A tryptophan, the only one in the target, lay on a strand near the C-terminus of the phosphohistidine phosphatase SixA from Cellvibrionaceae. Leucines, arginines and acidic residues surrounded it at the site chosen for this antibody Fv. All structures and outcomes here reflect a computational model's picture of the interface, and none was measured in a laboratory.

Target sequence: MELFVLRHGHAEAEASSDSLRPLSATGAKEIAEIYSKCSDSLANVELILVSPYVRAQQTLSTLTDLSPHLQNVPQQTTTLLVPGASSMAIIDYLYTQATECSVGSILLVSHQPLVGTLVDSLCNLDPGCYRMGTAAMASIDADVVAAGCAELRWLRHP

Starting design: VH: EVQLVESGGGLVQPGGSLRLSCAASGFTIDDFPMHWVRQAPGKGLEWVAYILVDANLRSYADSVKGRFTISADTSKNTAYLQMNSLRAEDTAVYYCARRRERNRRNPRAPVGKAFAYWGQGTLVTVSS VL: DIQMTQSPSSLSASVGDRVTITCRASQSVSFLLAWYQQKPGKAPKLLIYSASNLQSGVPSRFSGSRSGTDFTLTISSLQPEDFATYYCQQSQKNPRTFGQGTKVEIK

Computed backbone of the complex, before any changes:
Amino acid sequence: MELFVLRHGHAEAEASSDSLRPLSATGAKEIAEIYSKCSDSLANVELILVSPYVRAQQTLSTLTDLSPHLQNVPQQTTTLLVPGASSMAIIDYLYTQATECSVGSILLVSHQPLVGTLVDSLCNLDPGCYRMGTAAMASIDADVVAAGCAELRWLRHP
Amino acid sequence: EVQLVESGGGLVQPGGSLRLSCAASGFTIDDFPMHWVRQAPGKGLEWVAYILVDANLRSYADSVKGRFTISADTSKNTAYLQMNSLRAEDTAVYYCARRRERNRRNPRAPVGKAFAYWGQGTLVTVSS
Amino acid sequence: DIQMTQSPSSLSASVGDRVTITCRASQSVSFLLAWYQQKPGKAPKLLIYSASNLQSGVPSRFSGSRSGTDFTLTISSLQPEDFATYYCQQSQKNPRTFGQGTKVEIK
Repeated sequence: MELFVLRHGHAEAEASSDSLRPLSATGAKEIAEIYSKCSDSLANVELILVSPYVRAQQTLSTLTDLSPHLQNVPQQTTTLLVPGASSMAIIDYLYTQATECSVGSILLVSHQPLVGTLVDSLCNLDPGCYRMGTAAMASIDADVVAAGCAELRWLRHP
Repeated sequence: EVQLVESGGGLVQPGGSLRLSCAASGFTIDDFPMHWVRQAPGKGLEWVAYILVDANLRSYADSVKGRFTISADTSKNTAYLQMNSLRAEDTAVYYCARRRERNRRNPRAPVGKAFAYWGQGTLVTVSS
Repeated sequence: DIQMTQSPSSLSASVGDRVTITCRASQSVSFLLAWYQQKPGKAPKLLIYSASNLQSGVPSRFSGSRSGTDFTLTISSLQPEDFATYYCQQSQKNPRTFGQGTKVEIK
């Protein structure tokens, strides 16, 4: 499986609740920049998983507005990708997609701390060895979607 | 064609320093982790260090931590291993290595993490 | 660190023999085990990746298998060019670690 992990773009600090904080204008620019760096890599994405949080949803809509291919890719909104979610839970779900549904390339749109713990767990990396800034994209090669069984290919920032 | 060419090996006294180079061609070092692996004469293989350039992510074997520094110059497509405070036990052939790549025509095919590409090696001798 | 224990340390065999080399990991490495061949004065050559996948250009007489933390490299019919030292390597966790090697000598 090819896996892309995208942290949402910069979000406004104020909202009626954390889950409602919207993507900022800076965040939208960050998404355009990261897309320009990753568009060729994303051409084979078969499934998109996205957090229900507004800033993640708006990150995805900004990204798909730039990409005709991604507009045609099935999307699933899931609480497995909220900031406090378990990396083990999303890993188990990705394993099922790879083995039972034969999905070969997935884009995730999520938040810190989850994106960091997910990449660390899959790639067997020590915490704090790298930075997942807003709109950062990680590319991971995972022949087996399990803890320690994947490798971080690259990490790009806007 | 992917090629890796090491250079900079030689004879050095204990406590000395040496910088190894790994010139890469056929790919961009921004796109793959670059590794150093060494082999002492008549001995097995020992992983030394790696760098993922874009993340500025580095990792070292305990035997070289604090003495060796891995780095890269993307404008020259070259990785480096700066070796300081050299010891007799650092005497080895030093290889740079890169993992297998994903087949873009068949992205479901296994990739693995194994080292498919190796340089010819460069000999470092640390002798008083 | 994950210890990789190879067996045997060396062996002698005749051309045409079936040769088996084993490698045991001190903890789970999943399928992340590779086999390399090394001839004197040369860099290692990848034979098998991810426990059982044959690297492109490697003869089909080479195969790999896994049972839990035990891994096996098999040469089904030994050839004169197979005189070499063989190493297993885990890539589950850094530091990546190699077995101590198995020297195969042709009679």

Binder residues carry the prefix H: for the heavy chain or L: for the light, while target residues have none. Numbering runs sequentially along each chain, without an antibody scheme.

In the starting design, which served as the first parent, CDR-H3 set arginines against Glu2, Glu46, Asp141 and Glu151. CDR-H2 rested on Leu125, Leu152 and Leu155, CDR-H1 met Arg153 and Arg156, and the light chain reached Gly148, Cys149 and Glu151.

The first candidate changed H:arginine 105 to glycine and ranked better. This CDR-H3 arginine had no stable partner, and the glycine only grazed Asn44. Elsewhere, H:Pro107 settled against Glu2 and Gly104, and L:Phe31 against Asp143. Glycine may have let the loop seat its other residues more comfortably. This candidate became the parent.

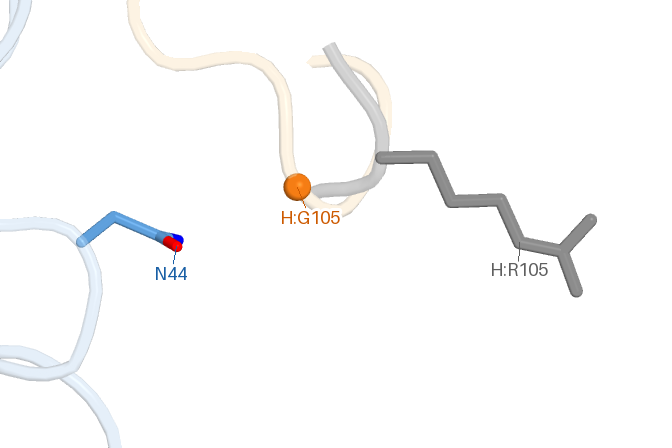
H:arginine 105 to glycine near Asn44, with the old side chain in gray, the new residue in orange and the target in blue. Only one of the repeated predictions is pictured each time, with dashes for its possible hydrogen bonds; the text follows the consensus of the predictions, so the two can differ.

Mutating H:aspartate 31 to tyrosine in CDR-H1 was expected to hurt greatly. The aspartate had formed a salt bridge with Arg156 and, through its backbone, a hydrogen bond to Arg153. The candidate could not be placed reliably on the target, so the cause could only be inferred, but removing an acid beside these arginines was a plausible one.

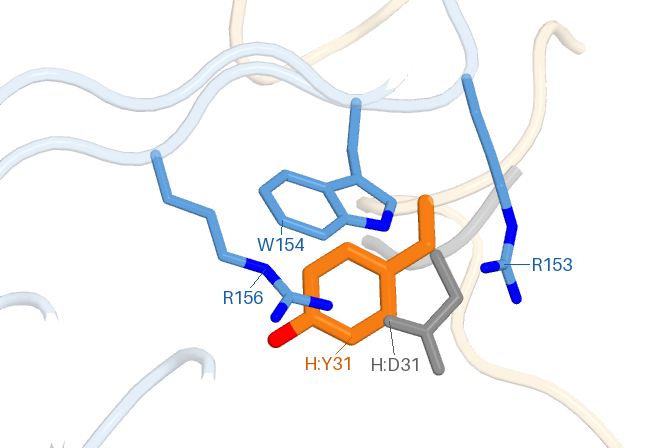
H:aspartate 31 to tyrosine, with Arg153, Trp154 and Arg156 of the target.

Two CDR-L3 mutations, L:glutamine 92 to threonine and L:lysine 93 to histidine, were together inferior by the score. The glutamine had hydrogen-bonded to the backbone of Gly148 and used its own backbone to bond with Asn124. The shorter threonine merely brushed those residues and Cys149, while position 93 stayed at the fringe of Asn124. L:Phe31 also left Asp143 and Val144. New hydrogen bonds elsewhere apparently did not compensate, and neither mutation was kept.

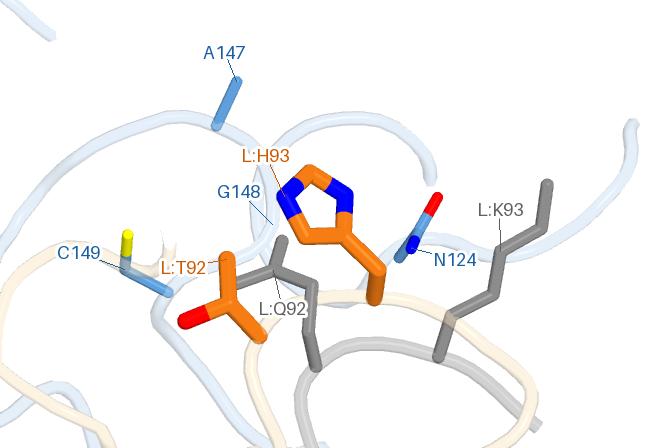
L:glutamine 92 to threonine and L:lysine 93 to histidine, beside Asn124, Gly148 and Cys149.

Changing H:proline 33 to leucine along with H:tyrosine 50 to lysine left the ranking about the same. In CDR-H1, the proline had leaned on Arg153, and the leucine leaned on Glu151 instead. In CDR-H2, the tyrosine had skimmed Leu125, and the lysine found no lasting partner. Added packing by H:Asp31 and H:Arg99 may have offset hydrogen bonds lost at Arg153 and Gly148. The parent was retained.

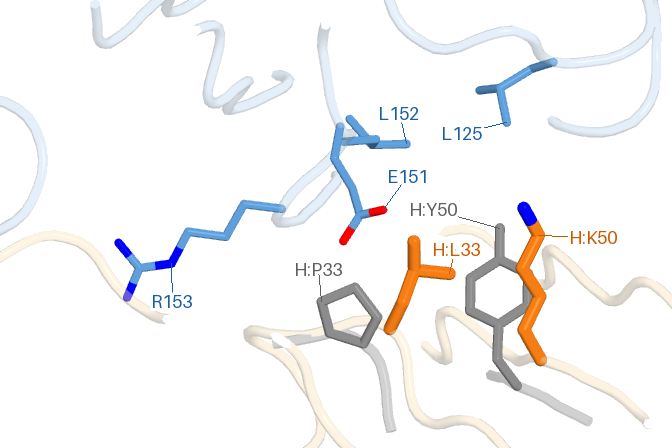
H:proline 33 to leucine and H:tyrosine 50 to lysine, with Leu125, Glu151 and Arg153.

The candidate combining H:leucine 52 to tyrosine with L:phenylalanine 31 to isoleucine ranked far worse. The leucine had fitted against Leu152 and Trp154, and the phenylalanine had covered Asp143, Val144 and Cys149. Separate packing patches were thus altered at once, and no trustworthy arrangement emerged. Tyrosine might have been too bulky for its place, but the blame could not be divided.

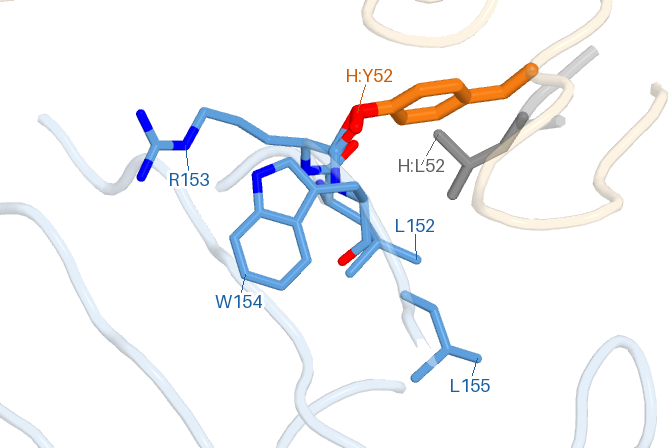
H:leucine 52 to tyrosine, beside the target stretch from Leu152 to Leu155.

A charge reversal in CDR-H3, H:arginine 108 to aspartate, was far inferior by the score. The arginine had paired with Glu46, hydrogen-bonded to the backbone of Ser102 and lain against Gly104. Aspartate, shorter and of the same charge as Glu46, held none of these contacts. The binder shifted, and H:Pro107 and H:Phe32 lost their packing too, which suggested that this arginine helped fix the orientation of the Fv.

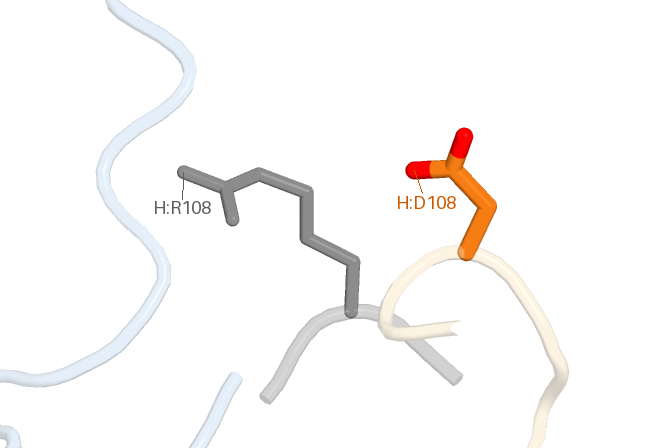
H:arginine 108 to aspartate, with the old binder overlaid on the new pose and no target residue near enough to draw.

Exchanging H:lysine 113 for arginine was expected to make little difference. Both residues packed against Ala150 and Glu151 from CDR-H3 and hydrogen-bonded to the backbone of Ala150. Arginine also reached the backbones of Gly148 and Cys149, but L:Gln92 lost its bond to Asn124. The extra hydrogen bonding brought no net gain, and the lysine stayed.

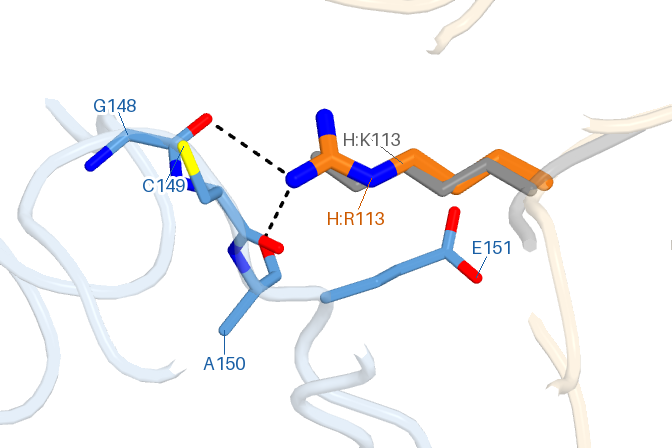
H:lysine 113 to arginine, with Gly148, Cys149, Ala150 and Glu151.

When H:aspartate 31 to tyrosine was paired with H:alanine 55 to methionine, the candidate ranked far worse. In the parent, the small CDR-H2 alanine sat against Leu155 and the aspartate paired with Arg156, whereas the mutant complex was too uncertain to interpret. Since the tyrosine alone had already caused a large drop, this said little about methionine.

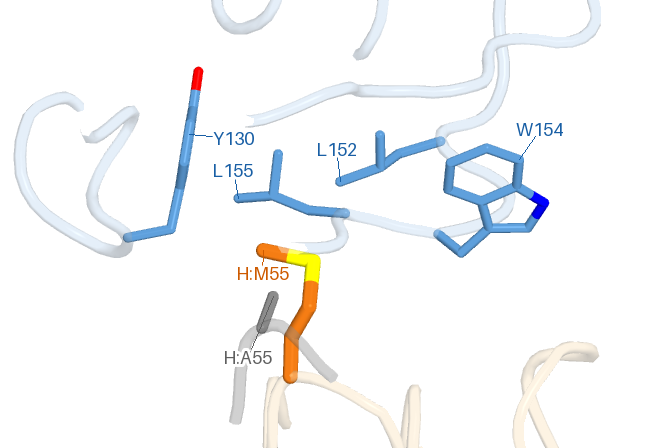
H:alanine 55 to methionine, among Tyr130, Leu152, Trp154 and Leu155.

The mutation of H:glycine 112 to phenylalanine was expected to hurt severely. The glycine and its CDR-H3 neighbour H:Val111 had both offered backbone hydrogen bonds to Asp143, and with phenylalanine there was no dependable placement. Such bonds bring the main chain close to the target, so there may have been no room for a ring, or the loop may have needed a conformation that glycine adopts more easily.

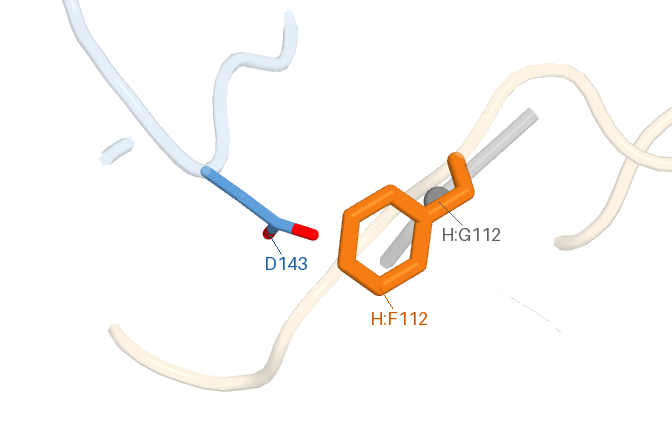
H:glycine 112 to phenylalanine, next to Asp143.

Combining H:aspartate 31 to tyrosine with L:glutamine 92 to phenylalanine gave a candidate far inferior by the score. Here the tyrosine could be seen lying against Trp154 and Arg156 and hydrogen-bonding to the latter, but the salt bridge was gone. L:Phe92 traded the glutamine's hydrogen bonds for packing against Gly148 and Cys149. The earlier results made H:Tyr31 the likelier cause and left the effect of the phenylalanine unresolved.

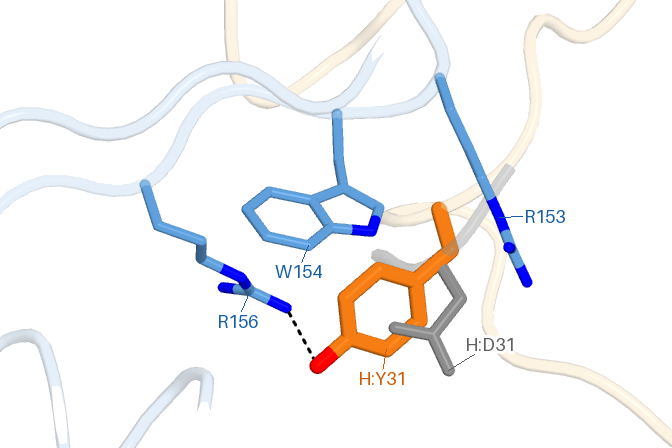
H:aspartate 31 to tyrosine in this candidate, shown against Arg153, Trp154 and Arg156.

With L:phenylalanine 31 changed to valine, the design ranked about level with the parent. The CDR-L1 ring had covered Asp143, Val144 and Cys149, whereas valine scarcely reached Val144. That packing therefore seemed dispensable, which cast suspicion on H:Tyr52 in the earlier pairing with L:Ile31, though it did not settle the matter. Valine was not carried forward.

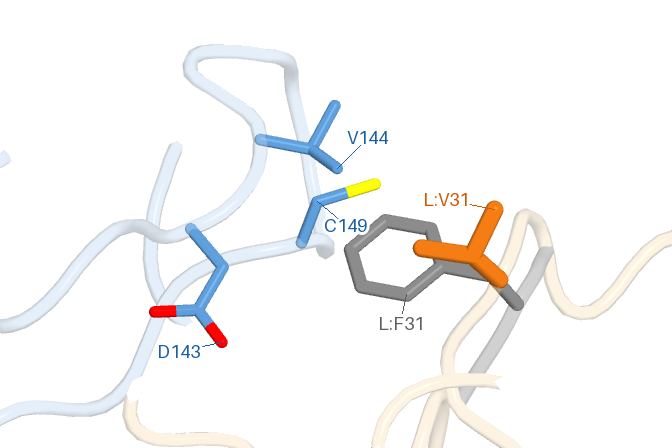
L:phenylalanine 31 to valine, with Asp143, Val144 and Cys149.

Turning H:arginine 102 to isoleucine made the design rank far worse. Isoleucine preserved this CDR-H3 position's packing against Glu2, but could supply neither the salt bridge to Asp141 nor the hydrogen bond to the backbone of Met1. H:Arg104 picked up a salt bridge to Glu2, while H:Pro107 and H:Arg108 lost some packing. The position appeared to need arginine's charge and reach, and a neighbouring arginine was no substitute.

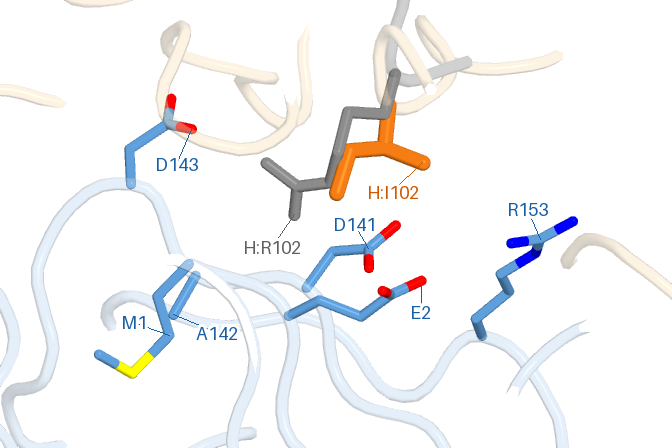
H:arginine 102 to isoleucine, with target residues including Met1, Glu2 and Asp141.

A candidate carrying L:serine 52 to threonine and L:glutamine 92 to tyrosine was superior by the score. Position 52, in CDR-L2, made no sustained contact with either side chain. L:Tyr92 kept the backbone hydrogen bond to Asn124 and packed against Gly148, where the glutamine had hydrogen-bonded. Glycine leaves its backbone exposed, a suitable surface for a flat ring, so the tyrosine was the more plausible contributor, although it was not tested alone. Both mutations entered the parent.

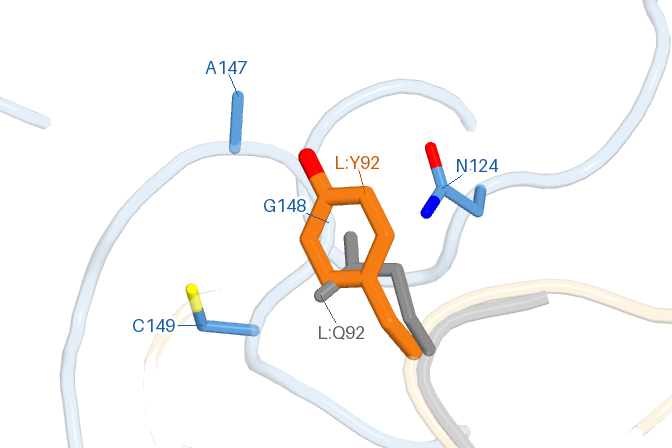
L:glutamine 92 to tyrosine, with Asn124, Ala147, Gly148 and Cys149.

From that parent, L:tyrosine 92 to aspartate was expected to hurt. Aspartate lost the bond to Asn124 and made only glancing contact with Gly148. L:Leu32 also came away from Cys149, although L:Phe31 regained Asp143. As with threonine earlier, a short polar side chain seemed unable to span the gap to this target loop. The tyrosine was kept.

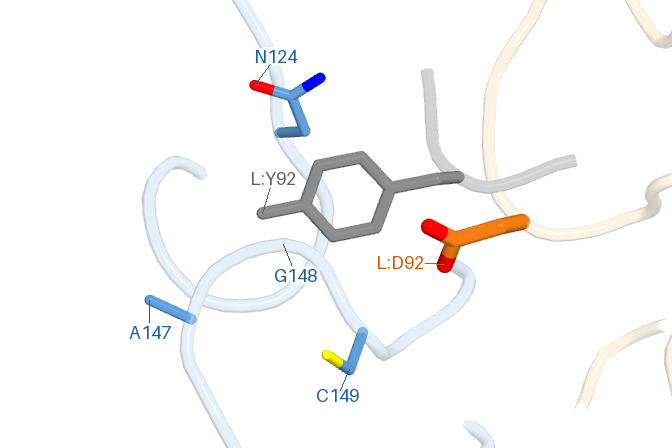
L:tyrosine 92 to aspartate, facing Asn124 and the loop from Ala147 to Cys149.

Mutating H:phenylalanine 32 to proline in CDR-H1 produced a candidate that ranked better. The phenylalanine had pressed against Arg153, which the proline hardly touched. Next door, however, H:Asp31 exchanged its backbone hydrogen bond to Arg153 for a salt bridge and packed against both Arg153 and Trp154. Farther away, H:Val111 lost its packing against Asp141. Removing the aromatic ring or stiffening the loop may have presented the aspartate more favorably, and the proline was adopted.

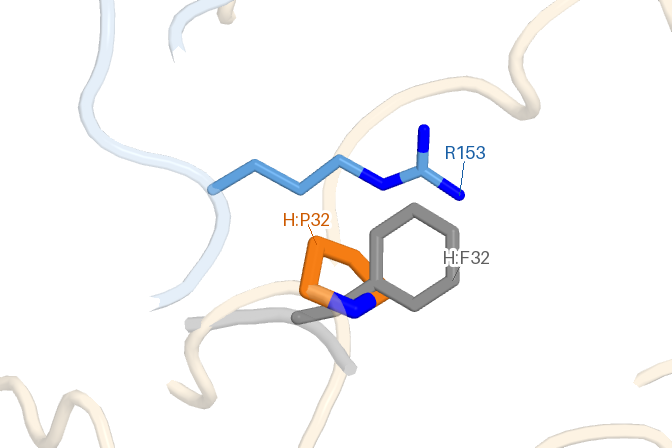
H:phenylalanine 32 to proline, beside Arg153.

That candidate was the best overall, ranking far better than the start, and its interface was predicted with confidence. It carried H:arginine 105 to glycine, H:phenylalanine 32 to proline, L:serine 52 to threonine and L:glutamine 92 to tyrosine.

Final design: VH: EVQLVESGGGLVQPGGSLRLSCAASGFTIDDPPMHWVRQAPGKGLEWVAYILVDANLRSYADSVKGRFTISADTSKNTAYLQMNSLRAEDTAVYYCARRRERNRGNPRAPVGKAFAYWGQGTLVTVSS VL: DIQMTQSPSSLSASVGDRVTITCRASQSVSFLLAWYQQKPGKAPKLLIYSATNLQSGVPSRFSGSRSGTDFTLTISSLQPEDFATYYCQQSYKNPRTFGQGTKVEIK

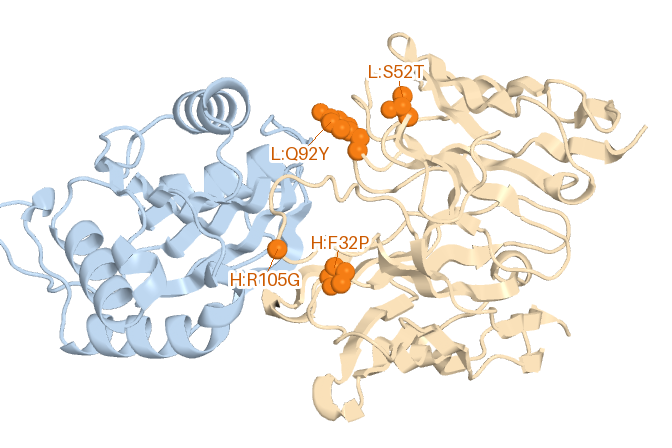
The whole final complex, with the target in pale blue, the binder in pale orange and side chains that differ from the start as orange spheres.

The predictions favored matching charge to each part of the site. The acidic region called for long basic side chains, with H:Arg102 at Glu2 and Asp141 and H:Arg108 at Glu46. The target's arginines called for acids, with H:Asp31 finally pairing with Arg153 and H:Asp54 with Arg156. H:Arg99 and L:Arg96 bridged to Glu151, though they, like H:Asp54, were never varied. Either lysine or arginine served at H:113.

Around those charges, the predictions favored glycine at H:112 beside Asp143, tyrosine at L:92 against Gly148 and, less certainly, leucine at H:52 against Leu152 and Trp154. H:Gly105 and H:Pro32 were preferred despite little direct contact, probably for how they positioned their neighbours, while L:31 tolerated a smaller side chain. The changes to avoid were removing or reversing the charges at H:31, H:102 and H:108, adding bulk at H:112 or probably H:52, and placing a short polar residue at L:92.